Client: My target is a DUF433 domain-containing protein from Halobacteria, possibly just one domain of it.

Target: MTIVADEDILGGEPRVEGTRIGVRHIAGKVVSGGQTPAYVADQYDISLASVYEALSYYYANLEEMKGFERENAEAFERVHDDGLQPKEPVS

My starting 65-residue minibinder: SELYEKMFSKLPTVAEKLEKFIDENGLEEDKEILDIIERAAETKDYGDLLDATSAIREFVKEYVQ

In silico complex, binder last:
Amino acid sequence: MTIVADEDILGGEPRVEGTRIGVRHIAGKVVSGGQTPAYVADQYDISLASVYEALSYYYANLEEMKGFERENAEAFERVHDDGLQPKEPVS
Amino acid sequence: SELYEKMFSKLPTVAEKLEKFIDENGLEEDKEILDIIERAAETKDYGDLLDATSAIREFVKEYVQ
């Protein structure tokens, strides 16, 4: 059980290997949402060990986590405030 | 947090704008993002919000100036 990152999955956010369950997803439910690690493990159908490994990664890498939060918020606000211009025409 | 509660309330608008952008630019293969956003708006689950915002960030990075 390992925390991995891949640019093509969750925008490169760290995740539980073999899943699309991000470290921030687990931390969001446990730390912010007050759910127990055991409940989250059952809810996501992953081992309790994986939940604790994700939480360990989260607290060991808070600046990285804040960076992803900021990037996600910035992209969200660009879409909401609009002015969306495509990079290149598809054809 | 209050920041994320504001994002939850804005999700329907974000979905609408992305749907329009997808339709205008022929990106129908990427419409899964709309389902992800709708789920977050319906559940108000923090994990679903993070999934939606991560998908939005990737979409913007891939397709938007």

Where does it sit?

Consultant: Its first and third helices meet a target surface running from Glu69 to His80, while its tail follows the target's Leu84–Lys87 loop. The third helix also reaches the target's Gly11, His25 and Lys29. All structures and binding outcomes here are computed, not measured.

Client: What does Y4T/V64F do?

Consultant: It is predicted to weaken binding. Thr4 loses tyrosine's hydrogen bond to the target's Glu69. Phe64 still meets target Leu84, but the tail loses a backbone bond to Gln85. Either mutation could be responsible.

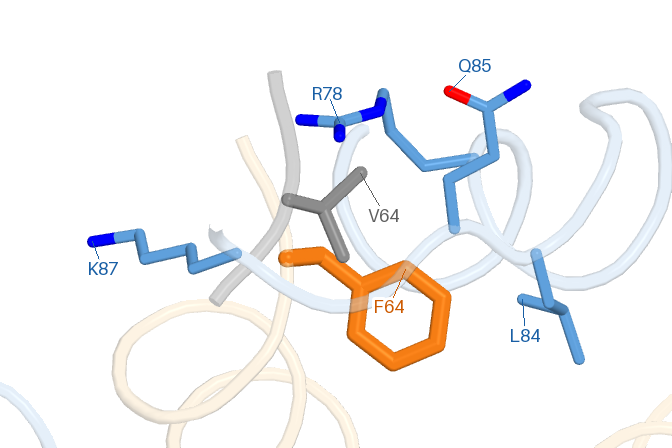
V64F is shown beside the target's Arg78, Leu84, Gln85 and Lys87, with the old side chain gray, the new one orange and target residues blue. These views use one predicted model apiece and draw its polar contacts as dashes; the description keeps to bonds found in a majority of the models.

Client: And Y63N?

Consultant: Predicted binding is about the same. This position bonds to the target's Lys87 backbone to backbone, which asparagine does equally well.

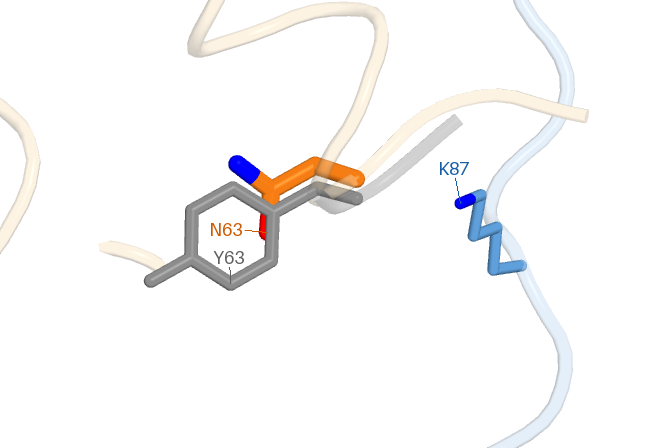
Y63N is shown with target Lys87.

Client: What about K17R/V64I?

Consultant: No real change is predicted. Arg17 keeps the hydrogen bond to the target's His80 backbone but loses Val79, and Ile64 rests against target Leu84 as valine does.

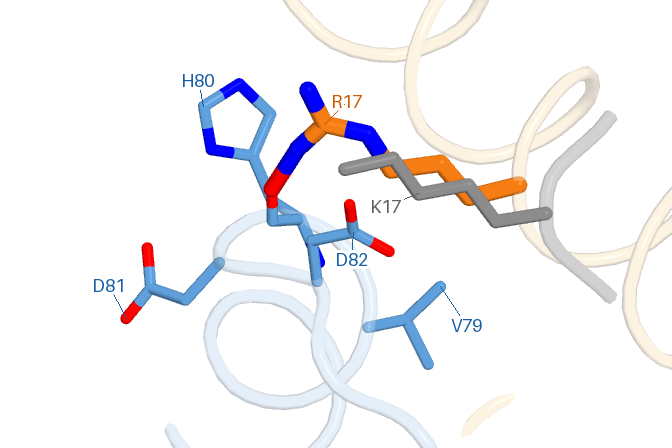
K17R appears near target Val79 and His80.

Client: How does L11D fare?

Consultant: It is predicted to weaken binding sharply. Leu11 lies against the target's Phe76, and burying a charge beside that ring is probably costly. The mutant has no reliable modelled placement, so its contacts are unknown.

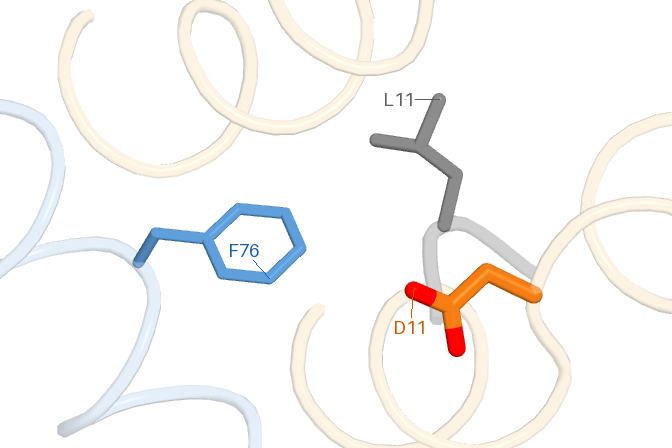
L11D is overlaid on the earlier design's pose, beside target Phe76.

Client: And F21Y/V64F?

Consultant: Expected binding holds steady. Tyr21 preserves ring contact with the target's Leu84 and Pro86. Phe64 adds target Arg78 and Gln85, while backbone bonds to Gln85 and Lys87 disappear. This points toward Y4T in the earlier pair, without isolating it.

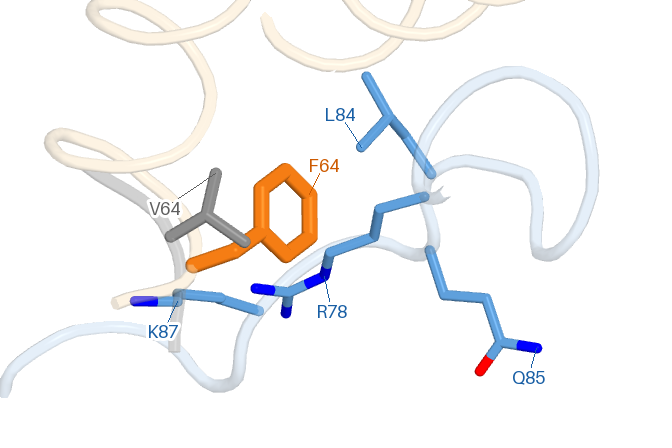
V64F is drawn among target Arg78, Leu84, Gln85 and Lys87.

Client: What happens with E58S?

Consultant: The prediction hardly moves. Glu58 only grazes the target's Leu10 and Gly11 in this design, and serine still brushes Gly11, so little is at stake.

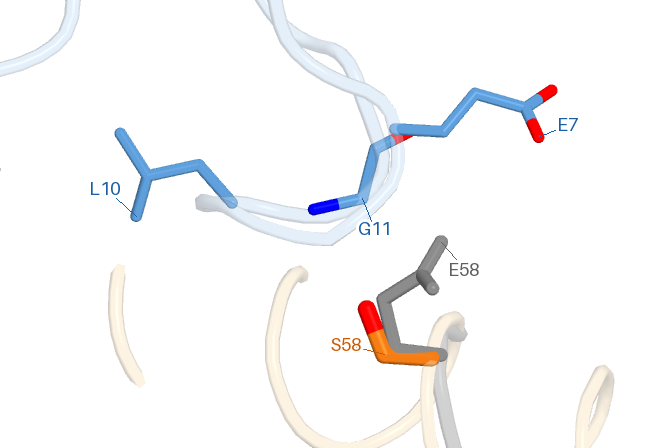
E58S is shown near target Leu10 and Gly11.

Client: How about K6R/S54T?

Consultant: This pair is predicted to strengthen binding and becomes the baseline. Thr54 retains serine's hydrogen bond to the target's Asn72 and adds contact with Leu10, plausibly through its extra methyl group. Arg6 skims target Glu77, where lysine has no steady contact. Their contributions cannot be separated.

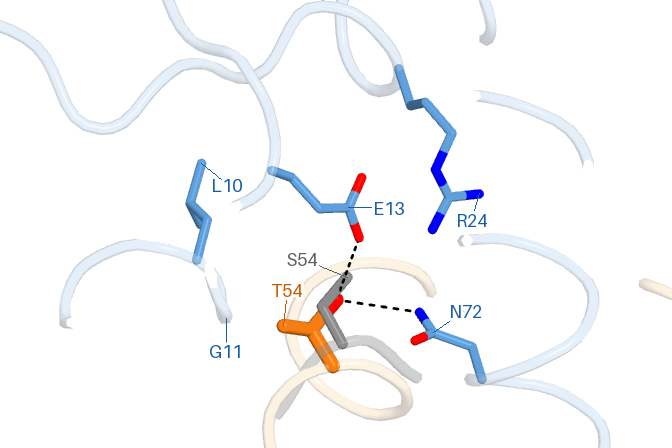
S54T appears with target Leu10, Glu13 and Asn72.

Client: And M7Q on that baseline?

Consultant: It is predicted to strengthen binding, so it is carried forward. Gln7 keeps the target's Phe76 but gives up Ala73. Elsewhere, binder Tyr4, Thr53 and Gln65 gain contact with target Ser32, Phe76 and Pro86, respectively. The binder may settle differently, though the local contacts don't explain the gain.

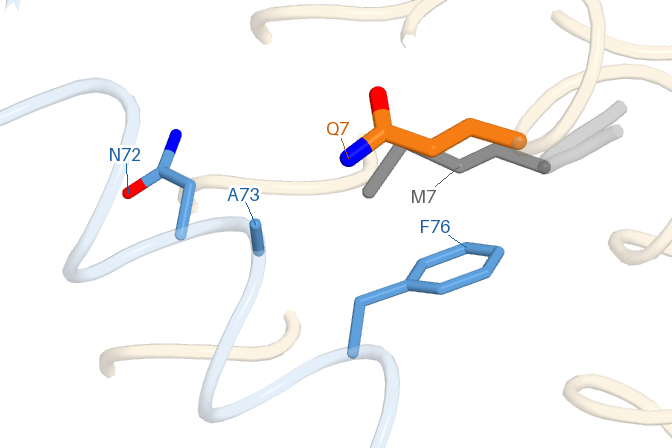
M7Q is drawn beside target Asn72, Ala73 and Phe76.

Client: What does T13I do?

Consultant: It leaves predicted binding essentially unchanged. Both side chains lean on the target's His80, so extra hydrophobicity seems to add little.

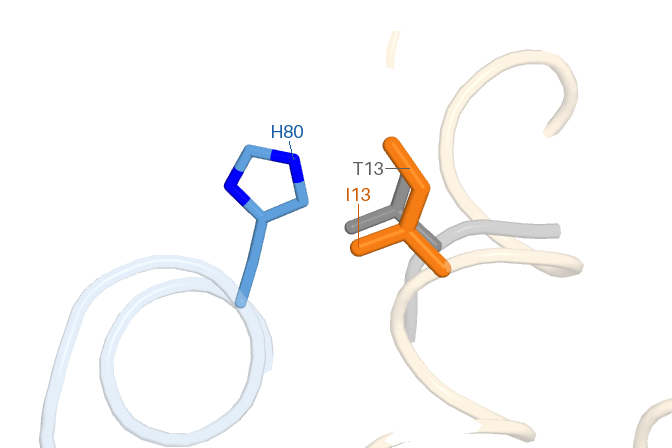
T13I is shown against target His80.

Client: And D51F?

Consultant: This mutant is predicted to strengthen binding and takes over as the baseline. Aspartate's hydrogen bond to the target's His25 gives way to phenylalanine lying against it, and ring-to-ring contact may suit that spot better. Binder Asp48 also gains a salt bridge to target Lys29, and binder Asp45 a hydrogen bond to Gln35.

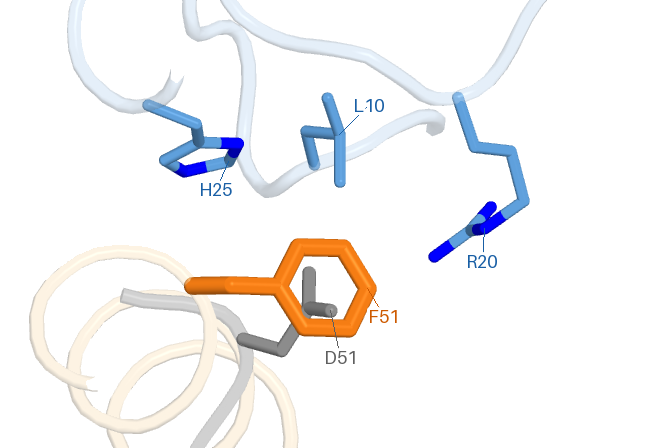
D51F appears near target Leu10, Arg20 and His25.

Client: What about V60D?

Consultant: The mutation is predicted to weaken binding. Asp60 keeps valine's contact with the target's Ala75, reaches Val79 and forms a salt bridge with Arg78, but binder Val14 and Lys17 lose Val79. A charge in this nonpolar patch probably costs more than the bridge repays.

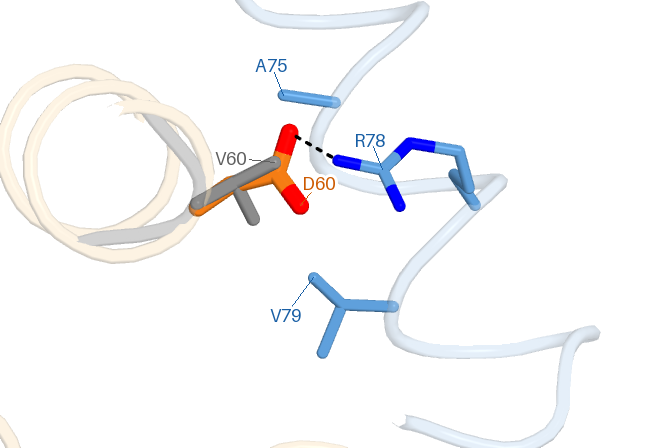
V60D is shown with target Ala75, Arg78 and Val79.

Client: And V60I?

Consultant: Binding is predicted to stay about level. Isoleucine trades the target's Ala75 for Val79, apparently an even exchange that keeps the patch nonpolar.

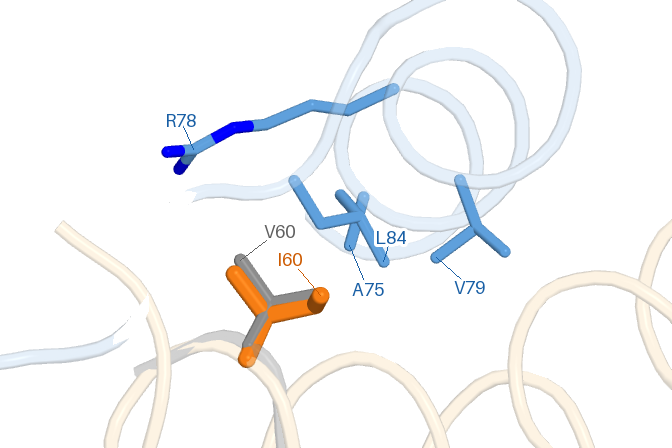
V60I is drawn near target Ala75 and Val79.

Client: How does Q65H fare?

Consultant: It makes little predicted difference. Histidine keeps contact with the target's Gln85, and the hydrogen bonds to Arg78 and Gln85 use the binder's backbone, so they survive.

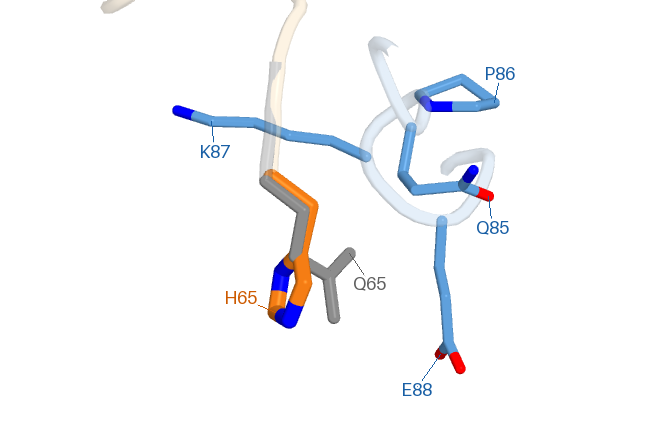
Q65H appears along target residues Gln85 to Glu88.

Client: What about D48R?

Consultant: Predicted binding stays much the same. A salt bridge with the target's Lys29 becomes a meeting of like charges, while binder Phe51 and Glu58 gain contact with target Leu10 and Gly11. Those gains may compensate, or the bridge may matter little.

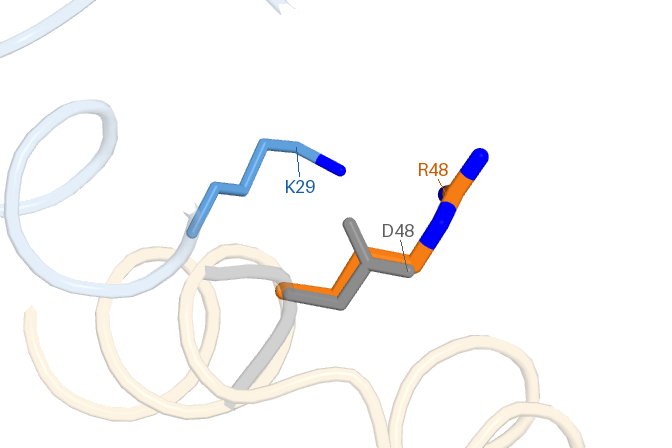
D48R is shown beside target Lys29.

Client: And V14Y?

Consultant: It is predicted to weaken binding greatly. Tyrosine retains valine's contacts with the target's Phe76, Val79 and His80, even adding backbone hydrogen bonds there. However, binder Thr13 and Lys17 lose their packing against His80, and binder Lys10 its salt bridge to Glu77. The bulky ring probably wedges the helices apart.

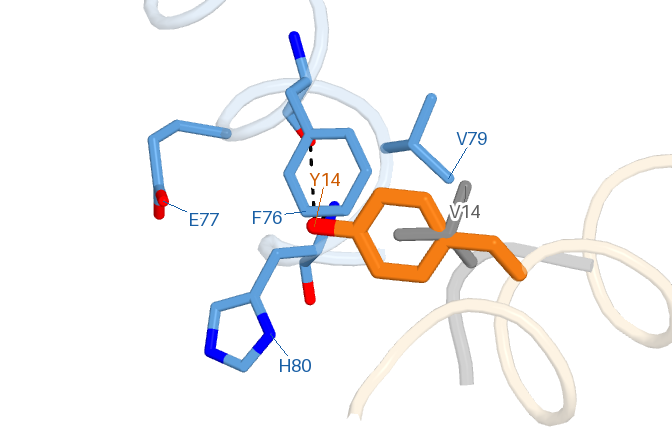
V14Y is drawn among target Phe76, Glu77, Val79 and His80.

Client: What does F21T/E58D do?

Consultant: Together they are predicted to weaken binding substantially. Thr21 keeps the target's Leu84 but loses Pro86. In this baseline, Glu58 bonds to the backbone of target Leu10 and Gly11 and pairs with Arg20, and the shorter aspartate loses those links. Either loss could matter, since the neutral E58S result comes from a design where Glu58 is scarcely engaged.

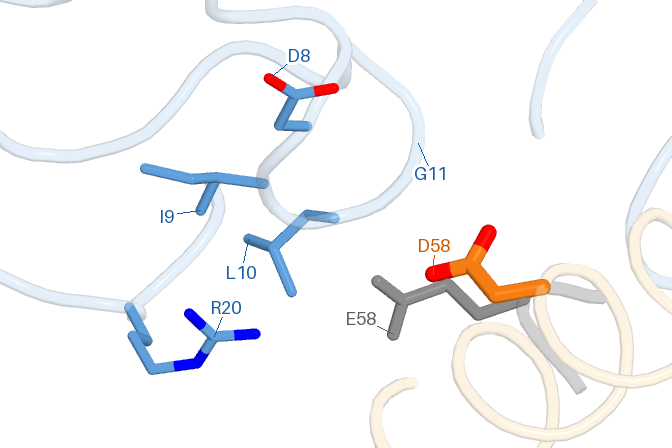
E58D appears near target Leu10, Gly11 and Arg20.

Client: And L50W/Q65Y?

Consultant: This mutant is predicted to weaken binding markedly. Trp50 presses against the target's Arg24 and Gly28, which leucine only brushes, while binder Asp45, Tyr46 and Thr53 lose some packing. Tyr65 keeps its backbone bonds and adds target Lys87. Crowding by tryptophan is plausible, but neither mutation is isolated.

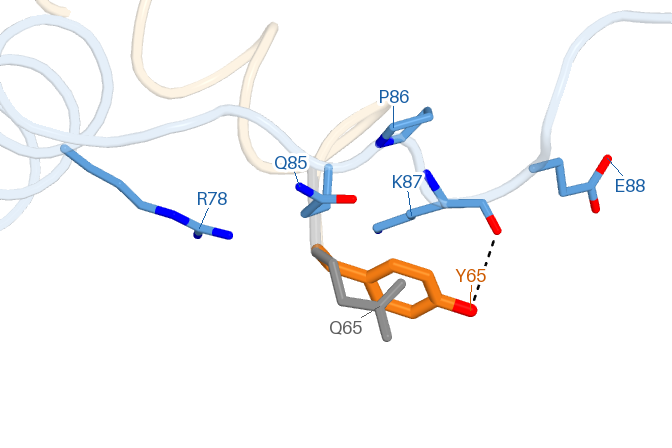
Q65Y is shown with target Arg78, Gln85 and Lys87.

Client: Which design comes out best?

Consultant: The one carrying K6R/M7Q/D51F/S54T. It is predicted to bind far more strongly than the start, with a confidently modelled interface.

Its sequence: SELYERQFSKLPTVAEKLEKFIDENGLEEDKEILDIIERAAETKDYGDLLFATTAIREFVKEYVQ

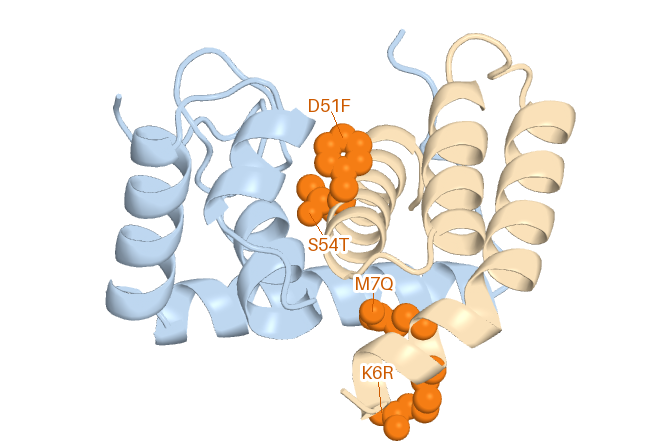
The final complex shows the target in pale blue and the binder in pale orange, with side chains that differ from the start as orange spheres.

Client: So what does this target want from a binder?

Consultant: The predictions favor compact nonpolar side chains against the target's Ala75, Phe76 and Val79: binder Leu11, Val14, and valine or isoleucine at 60, with polar Gln7 alongside. They favor Phe51 against target His25, and Thr54, introduced with Arg6, between target Leu10 and Asn72.

With less certainty, they favor keeping binder Tyr4, Leu50, Glu58 and a ring at 21 over target Pro86. Binder Arg57 bonds to target Glu13, Glu71 and Asn72, though no mutant tests it. Binder positions 63 and 65 hold on largely through their backbone and tolerate some variation, as do the side chains at 13, 17, 48 and 64.

The predictions argue against a negative charge at binder position 11 or 60 and a bulky ring at 14, even when the change brings a new salt bridge or hydrogen bond.